# Side-chain replacements in a minibinder against an Escherichia coli efflux RND transporter permease subunit

Target sequence: PSIKISATYTGASAQTLENSVTQVIEQQLTGLDNLLYFTSTSSSDGSVSINVTCEQGTDPDTAQVQVQNKVQQAESRLPTEVQQSGITVEKSQSN

Starting 77-residue binder: GIRLIRIEPREDALFGYAEAGDTRYSFFAPSDPERYARAREEIRRRRAENGGEEPFELPEAESFEERVRILRERIRQ

Here is the predicted structure of the unmutated complex.
Amino acid sequence: PSIKISATYTGASAQTLENSVTQVIEQQLTGLDNLLYFTSTSSSDGSVSINVTCEQGTDPDTAQVQVQNKVQQAESRLPTEVQQSGITVEKSQSN
Amino acid sequence: GIRLIRIEPREDALFGYAEAGDTRYSFFAPSDPERYARAREEIRRRRAENGGEEPFELPEAESFEERVRILRERIRQ
Repeated sequence: PSIKISATYTGASAQTLENSVTQVIEQQLTGLDNLLYFTSTSSSDGSVSINVTCEQGTDPDTAQVQVQNKVQQAESRLPTEVQQSGITVEKSQSN
Repeated sequence: GIRLIRIEPREDALFGYAEAGDTRYSFFAPSDPERYARAREEIRRRRAENGGEEPFELPEAESFEERVRILRERIRQ
């Protein structure tokens, strides 16, 4: 299963976005149980997308909760604008 | 396309960074050989399933040091 984390920081360059949002979140993700790998995209339009893939057999609902908890642990370190815009964590299903 | 720009090896993992135009990409891959192989296979499966949606292809390698060497060589290209 995969979990998608989405955030927005309008006006930031892709490098700034990666440094201030993406990497801060990714630091917490390394502590996930059943983590297999993750990838991210940081765009100059201010959007961040992180796709977290867990080991096969992991319950998707459990993975989503675990990812949400890690994101919450990072939240205070994120720019205030990002915190106020919100960070979404959703299951990503592919066919 | 996507150009790999930096690799940060860690004790138990490998972080990579890439760019295409004005978009930055990153990845995390485990250093453990069995987990690395499963991650690589899952990435290949998702690329086949989603028409190449995953931005990275992890190298086939026998050791962590070889993975780092291969990826750093790609940066020079």

The binder's third strand pairs with target Phe38, Ser40 and Ser42. Nearby binder side chains reach the target's helical Ala14, Glu18 and Thr30, while the binder's first helix covers target Leu36 and Tyr37. All structures and binding changes here are computed, with none measured in the lab.

## Design 1: p.Tyr25Ser, p.Asn50Lys, p.Pro55Leu

Binder Tyr25 packs against target Thr41; binder Asn50 and Pro55 make no steady contact. What does replacing all three do?

Result: It scores level with the start, which is retained. Ser25 only grazes the target, suggesting that the ring is dispensable.

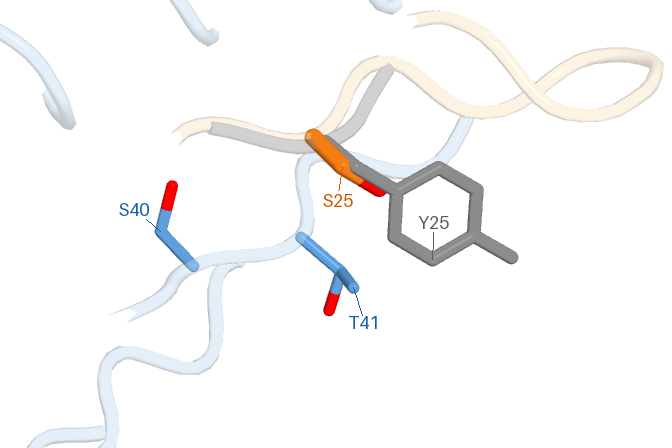
p.Tyr25Ser beside target Ser40 and Thr41, with the old side chain gray, the new orange and target residues blue. The close-ups each come from a single predicted structure, whose polar contacts are dashed; the text goes by what most predictions agree on, which may be fewer bonds.

## Design 2: p.Phe28Tyr, p.Arg46Met

Binder Phe28 rests on target Thr30, Leu35 and Phe38, and binder Arg46 hydrogen-bonds to target Ser2. How do tyrosine and methionine compare?

Result: Predicted binding is essentially unchanged. Tyr28 preserves the packing, and losing the Ser2 bond appears tolerable.

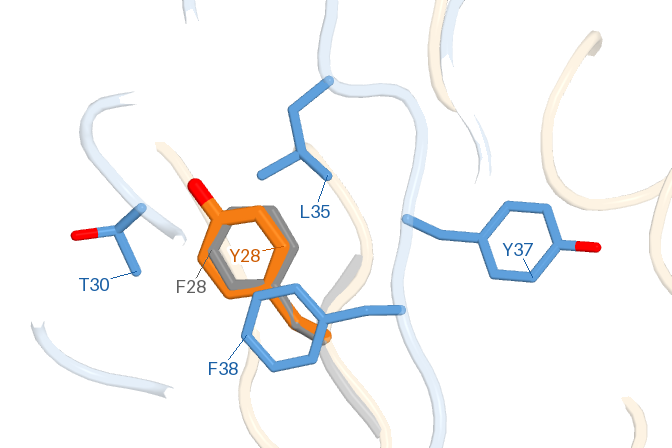
p.Phe28Tyr with target Thr30, Leu35 and Phe38.

## Design 3: p.Arg24Lys, p.Arg38Lys, p.Phe56Tyr

Binder Arg24 and Arg38 form salt bridges with target Glu18 and Glu55, respectively; binder Phe56 touches target Thr39. Do these conservative replacements matter?

Result: Expected affinity holds steady. Lys38 keeps its bridge, Lys24 trades its own for a hydrogen bond to target Gln15, and Tyr56 loses contact. Long, positive side chains seem interchangeable here.

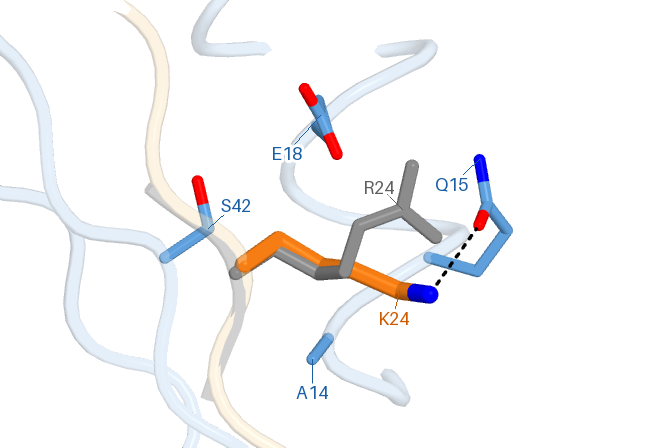
p.Arg24Lys with target Gln15 and Glu18.

## Design 4: p.Arg24Val, p.Ala39Ile

Binder Arg24 lies against target Ala14 and Glu18, and binder Ala39 against target Leu36 and Tyr37. What happens with branched hydrophobic residues?

Result: A large predicted loss, with no reliable bound arrangement. Valine cannot form a salt bridge and isoleucine may crowd the helix face, but neither explanation is established.

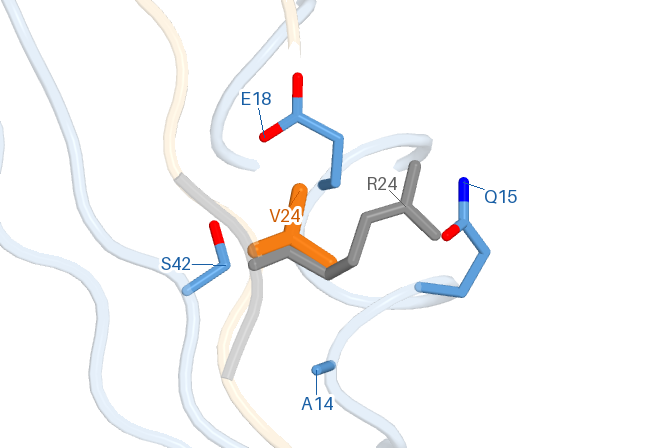
p.Arg24Val with target Ala14 and Glu18.

## Design 5: p.Phe15Thr, p.Asn50Leu

Binder Phe15, in the second strand, contacts target Thr30 and Phe38; binder Asn50 has no steady partner. What follows from replacing both?

Result: The design scores about the same. Neither new residue engages the target, so Phe15's packing is probably secondary.

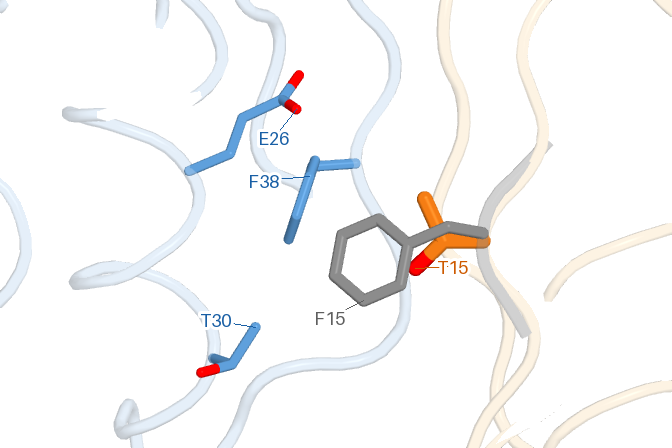
p.Phe15Thr with target Thr30 and Phe38.

## Design 6: p.Arg24Asn, p.Arg38Glu, p.Arg46His

These binder arginines bond to target Glu18, Glu55 and Ser2, respectively. How does the design fare without them?

Result: The replacements are expected to reduce affinity. All three bonds disappear, and removing positive charge near two target glutamates is a plausible cause.

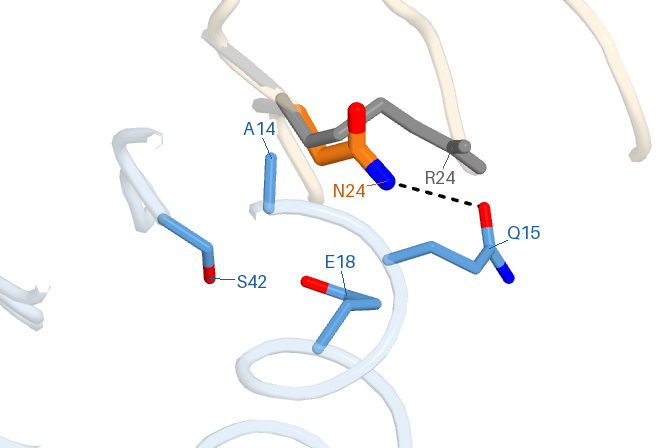
p.Arg24Asn with target Ala14 and Glu18.

## Design 7: p.Glu54Phe

Binder Glu54, in a loop, hydrogen-bonds to target Tyr37. What does an aromatic ring do here?

Result: It is predicted to improve binding, giving a new best design so far. Phe54 takes over from binder Phe56 against target Thr39. Covering this strand surface may be worth more than an exposed hydrogen bond.

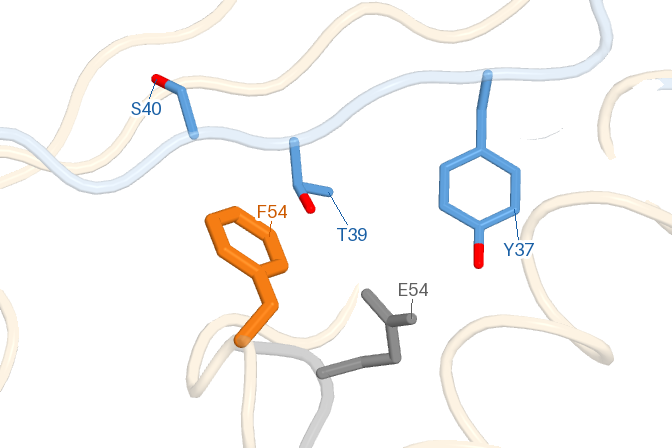
p.Glu54Phe with target Tyr37 and Thr39.

## Design 8: p.Phe28Tyr

Binder Phe28 still covers target Thr30, Leu35 and Phe38. What does adding a hydroxyl do by itself?

Result: It scores alongside design 7, which is retained. The contacts are the same, so the ring probably does the work.

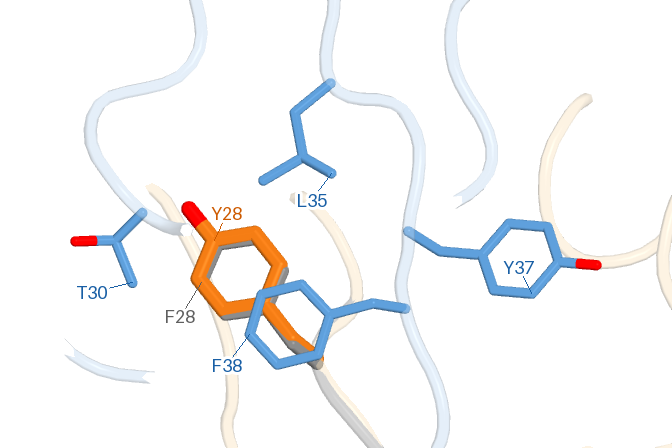
p.Phe28Tyr with target Thr30, Leu35 and Phe38.

## Design 9: p.Arg6Ser, p.Asp22Tyr, p.Phe28Asp

Binder Arg6 grazes target Gln23, binder Asp22 contacts target Ser44, and binder Phe28 occupies the patch around target Phe38. What is the combined effect?

Result: It scores far below design 7. Backbone pairing survives, but Tyr22 loses the Ser44 packing and Asp28 leaves target Thr30 and Leu35. A charge on this largely hydrophobic patch is the likeliest culprit.

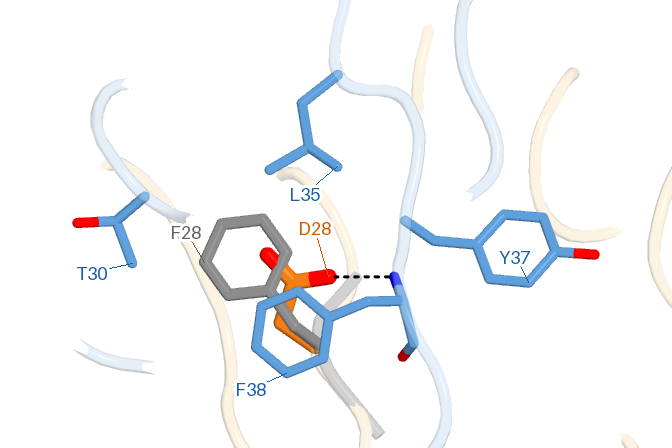
p.Phe28Asp with target Thr30, Leu35 and Phe38.

## Design 10: p.Arg24His, p.Ile43Pro, p.Arg46Lys

Binder Arg24, Ile43 and Arg46 contact target Glu18, Tyr37 and Ser2, respectively. How do these replacements fare?

Result: They are predicted to impair binding. His24 hydrogen-bonds to Glu18 without a salt bridge, Lys46 only brushes Ser2, and binder Phe54 leaves target Thr39. Pro43 still touches Tyr37 but may distort the helix.

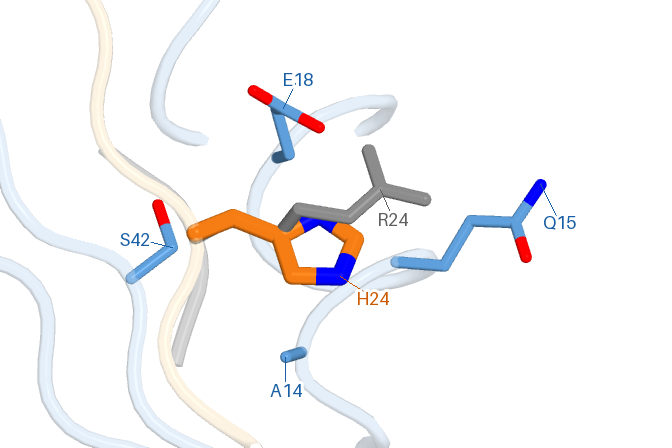
p.Arg24His with target Gln15 and Glu18.

## Design 11: p.Tyr25Thr, p.Arg38Ile

Binder Tyr25 touches target Thr41, and binder Arg38 pairs with target Glu55. What do threonine and isoleucine bring?

Result: A predicted loss. Thr25 keeps its contact, while Ile38 exchanges the salt bridge for packing on target Leu36. Since serine is tolerated at 25, the missing bridge is the stronger suspect.

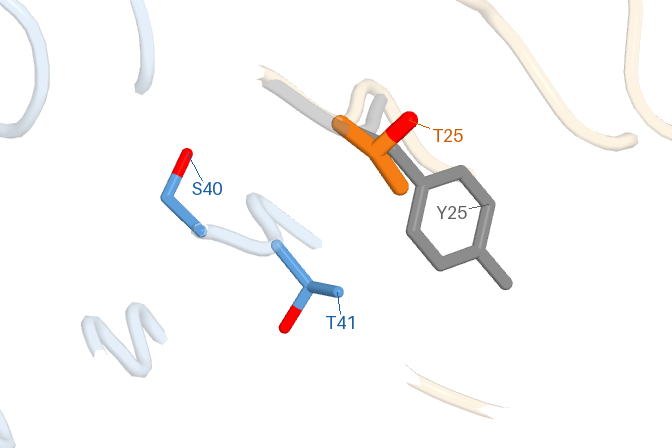
p.Tyr25Thr with target Ser40 and Thr41.

## Design 12: p.Phe28Trp, p.Ala29Val

Binder Phe28 meets target Thr30, Leu35 and Phe38; neighboring Ala29 has no steady contact. What if both grow?

Result: The pair is expected to enhance affinity and enters the best design so far. Trp28 additionally reaches target Tyr37, which Val29 grazes. Broader hydrophobic coverage may help, though their contributions cannot be separated.

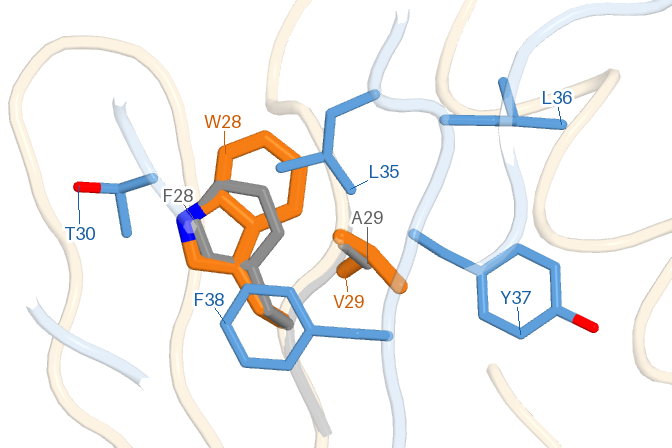
p.Phe28Trp and p.Ala29Val with target Leu35, Tyr37 and Phe38.

## Design 13: p.Arg24Pro, p.Trp28Gly

Binder Arg24 pairs with target Glu18, and binder Trp28 spans the patch around target Phe38. How do proline and glycine compare?

Result: The design scores below design 12. The salt bridge and ring packing vanish, and both new residues generally suit strands poorly. Either replacement could be responsible.

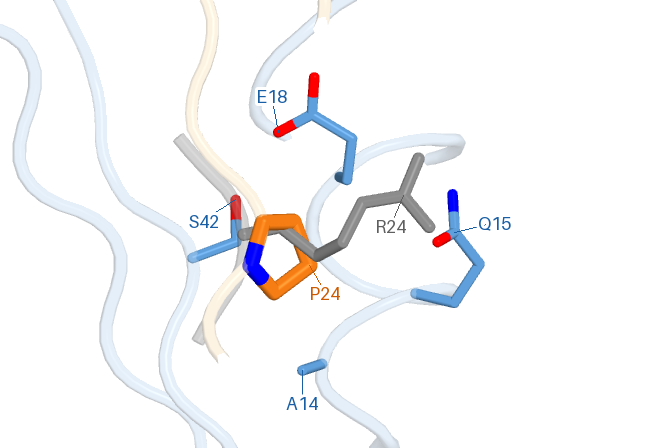
p.Arg24Pro with target Ala14, Glu18 and Ser42.

## Design 14: p.Arg6His, p.Trp28Tyr

Binder Arg6 skims target Gln23, while binder Trp28 touches target Thr30, Leu35, Tyr37 and Phe38. What changes with histidine and tyrosine?

Result: Predicted affinity is similar, and design 12 stays. His6 makes no steady contact, and Tyr28 gives up only Tyr37, suggesting that tryptophan is not essential.

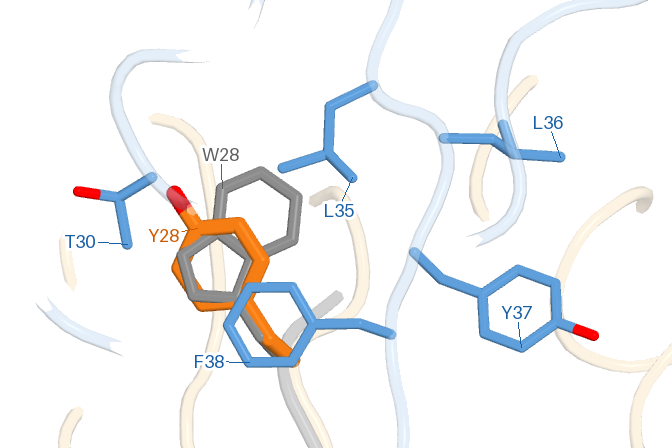
p.Trp28Tyr with target Leu35, Tyr37 and Phe38.

## Design 15: p.Phe27Gln, p.Glu42Asp, p.Gly52Glu

Binder Phe27 brushes target Phe38 and Thr39, binder Glu42 leans on target Tyr37, and binder Gly52 has no steady partner. What does this combination do?

Result: A large predicted gain makes it the best design so far. Gln27 packs against Thr39, Asp42 adds a hydrogen bond to Tyr37, and Glu52 remains unengaged. Binder Phe54 now reaches Tyr37 and binder Pro55 reaches Thr39. A closer fit around these two residues may explain the gain, but no single replacement can claim it.

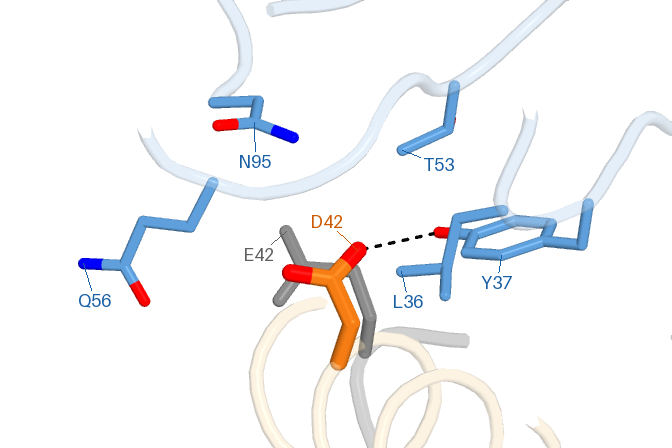
p.Glu42Asp with target Leu36 and Tyr37.

## Design 16: p.Gln27Arg, p.Arg35Glu

Binder Gln27 rests on target Thr39, and binder Arg35 hydrogen-bonds to the backbone of target Leu35. What is the effect of these charge changes?

Result: They are expected to reduce affinity sharply. Arg27 hydrogen-bonds to Thr39, but binder Phe54 loses its packing. Glu35 gives up the backbone bond and sits near target Glu55, where repulsion may contribute.

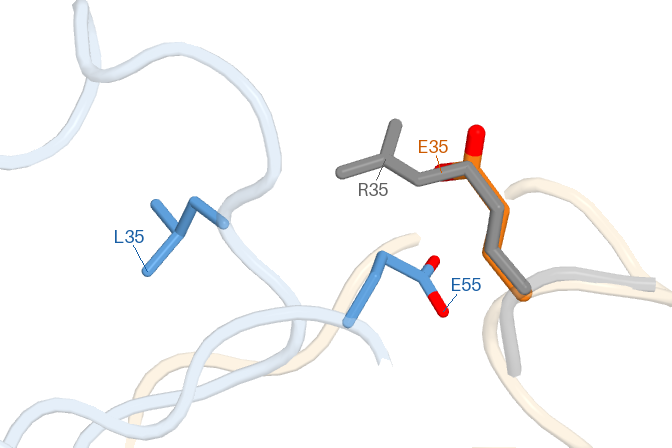
p.Arg35Glu with target Leu35 and Glu55.

## Design 17: p.Pro55Thr

Binder Pro55 now packs against target Thr39. How does threonine fare in this loop?

Result: It is predicted to impair binding. Thr55 keeps the contact, but binder Phe54 leaves target Tyr37 and binder Arg46 loses a hydrogen bond to target Thr53. Proline may steady the loop in its present pose; design 1 tolerates leucine when this position is not yet engaged.

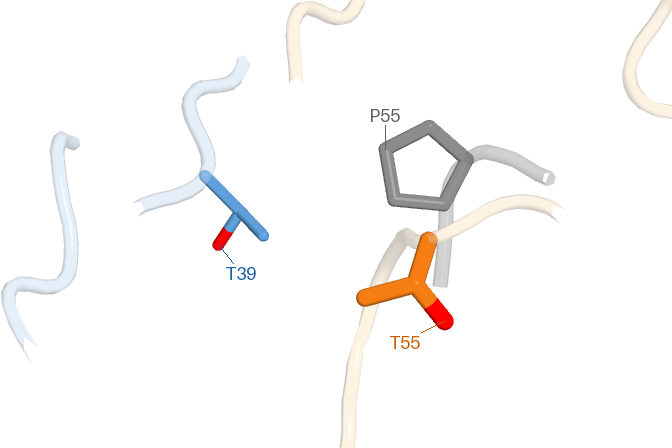
p.Pro55Thr with target Thr39.

## The final design

Design 15 is the overall best, scoring far above the start with a confidently predicted interface. It carries p.Phe27Gln, p.Phe28Trp, p.Ala29Val, p.Glu42Asp, p.Gly52Glu and p.Glu54Phe.

Final sequence: GIRLIRIEPREDALFGYAEAGDTRYSQWVPSDPERYARAREDIRRRRAENGEEFPFELPEAESFEERVRILRERIRQ

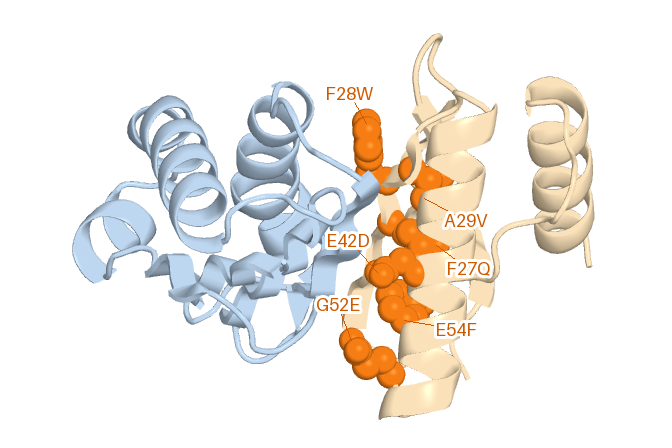
The final complex, with the target pale blue, the binder pale orange and side chains that differ from the start as orange spheres.

## What this target wants from a binder

The predictions favor a strand paired with target Phe38, Ser40 and Ser42, with an aromatic residue at binder position 28 covering target Thr30, Leu35 and Phe38. They favor long, positive side chains at binder positions 24 and 38, facing target Glu18 and Glu55, and arginine at 35 reaching the backbone of target Leu35.

Around target Tyr37 and Thr39, the preferred arrangement combines binder Gln27, Asp42, Phe54 and Pro55; only the last two are tested individually. Binder positions 15, 25 and 50 appear more permissive.

The predictions disfavor threonine at binder position 55. Designs with acids at 28, 35 or 38, glycine at 28, proline at 24 or 43, or isoleucine at 39 also score lower, although each carries other replacements that may share the blame.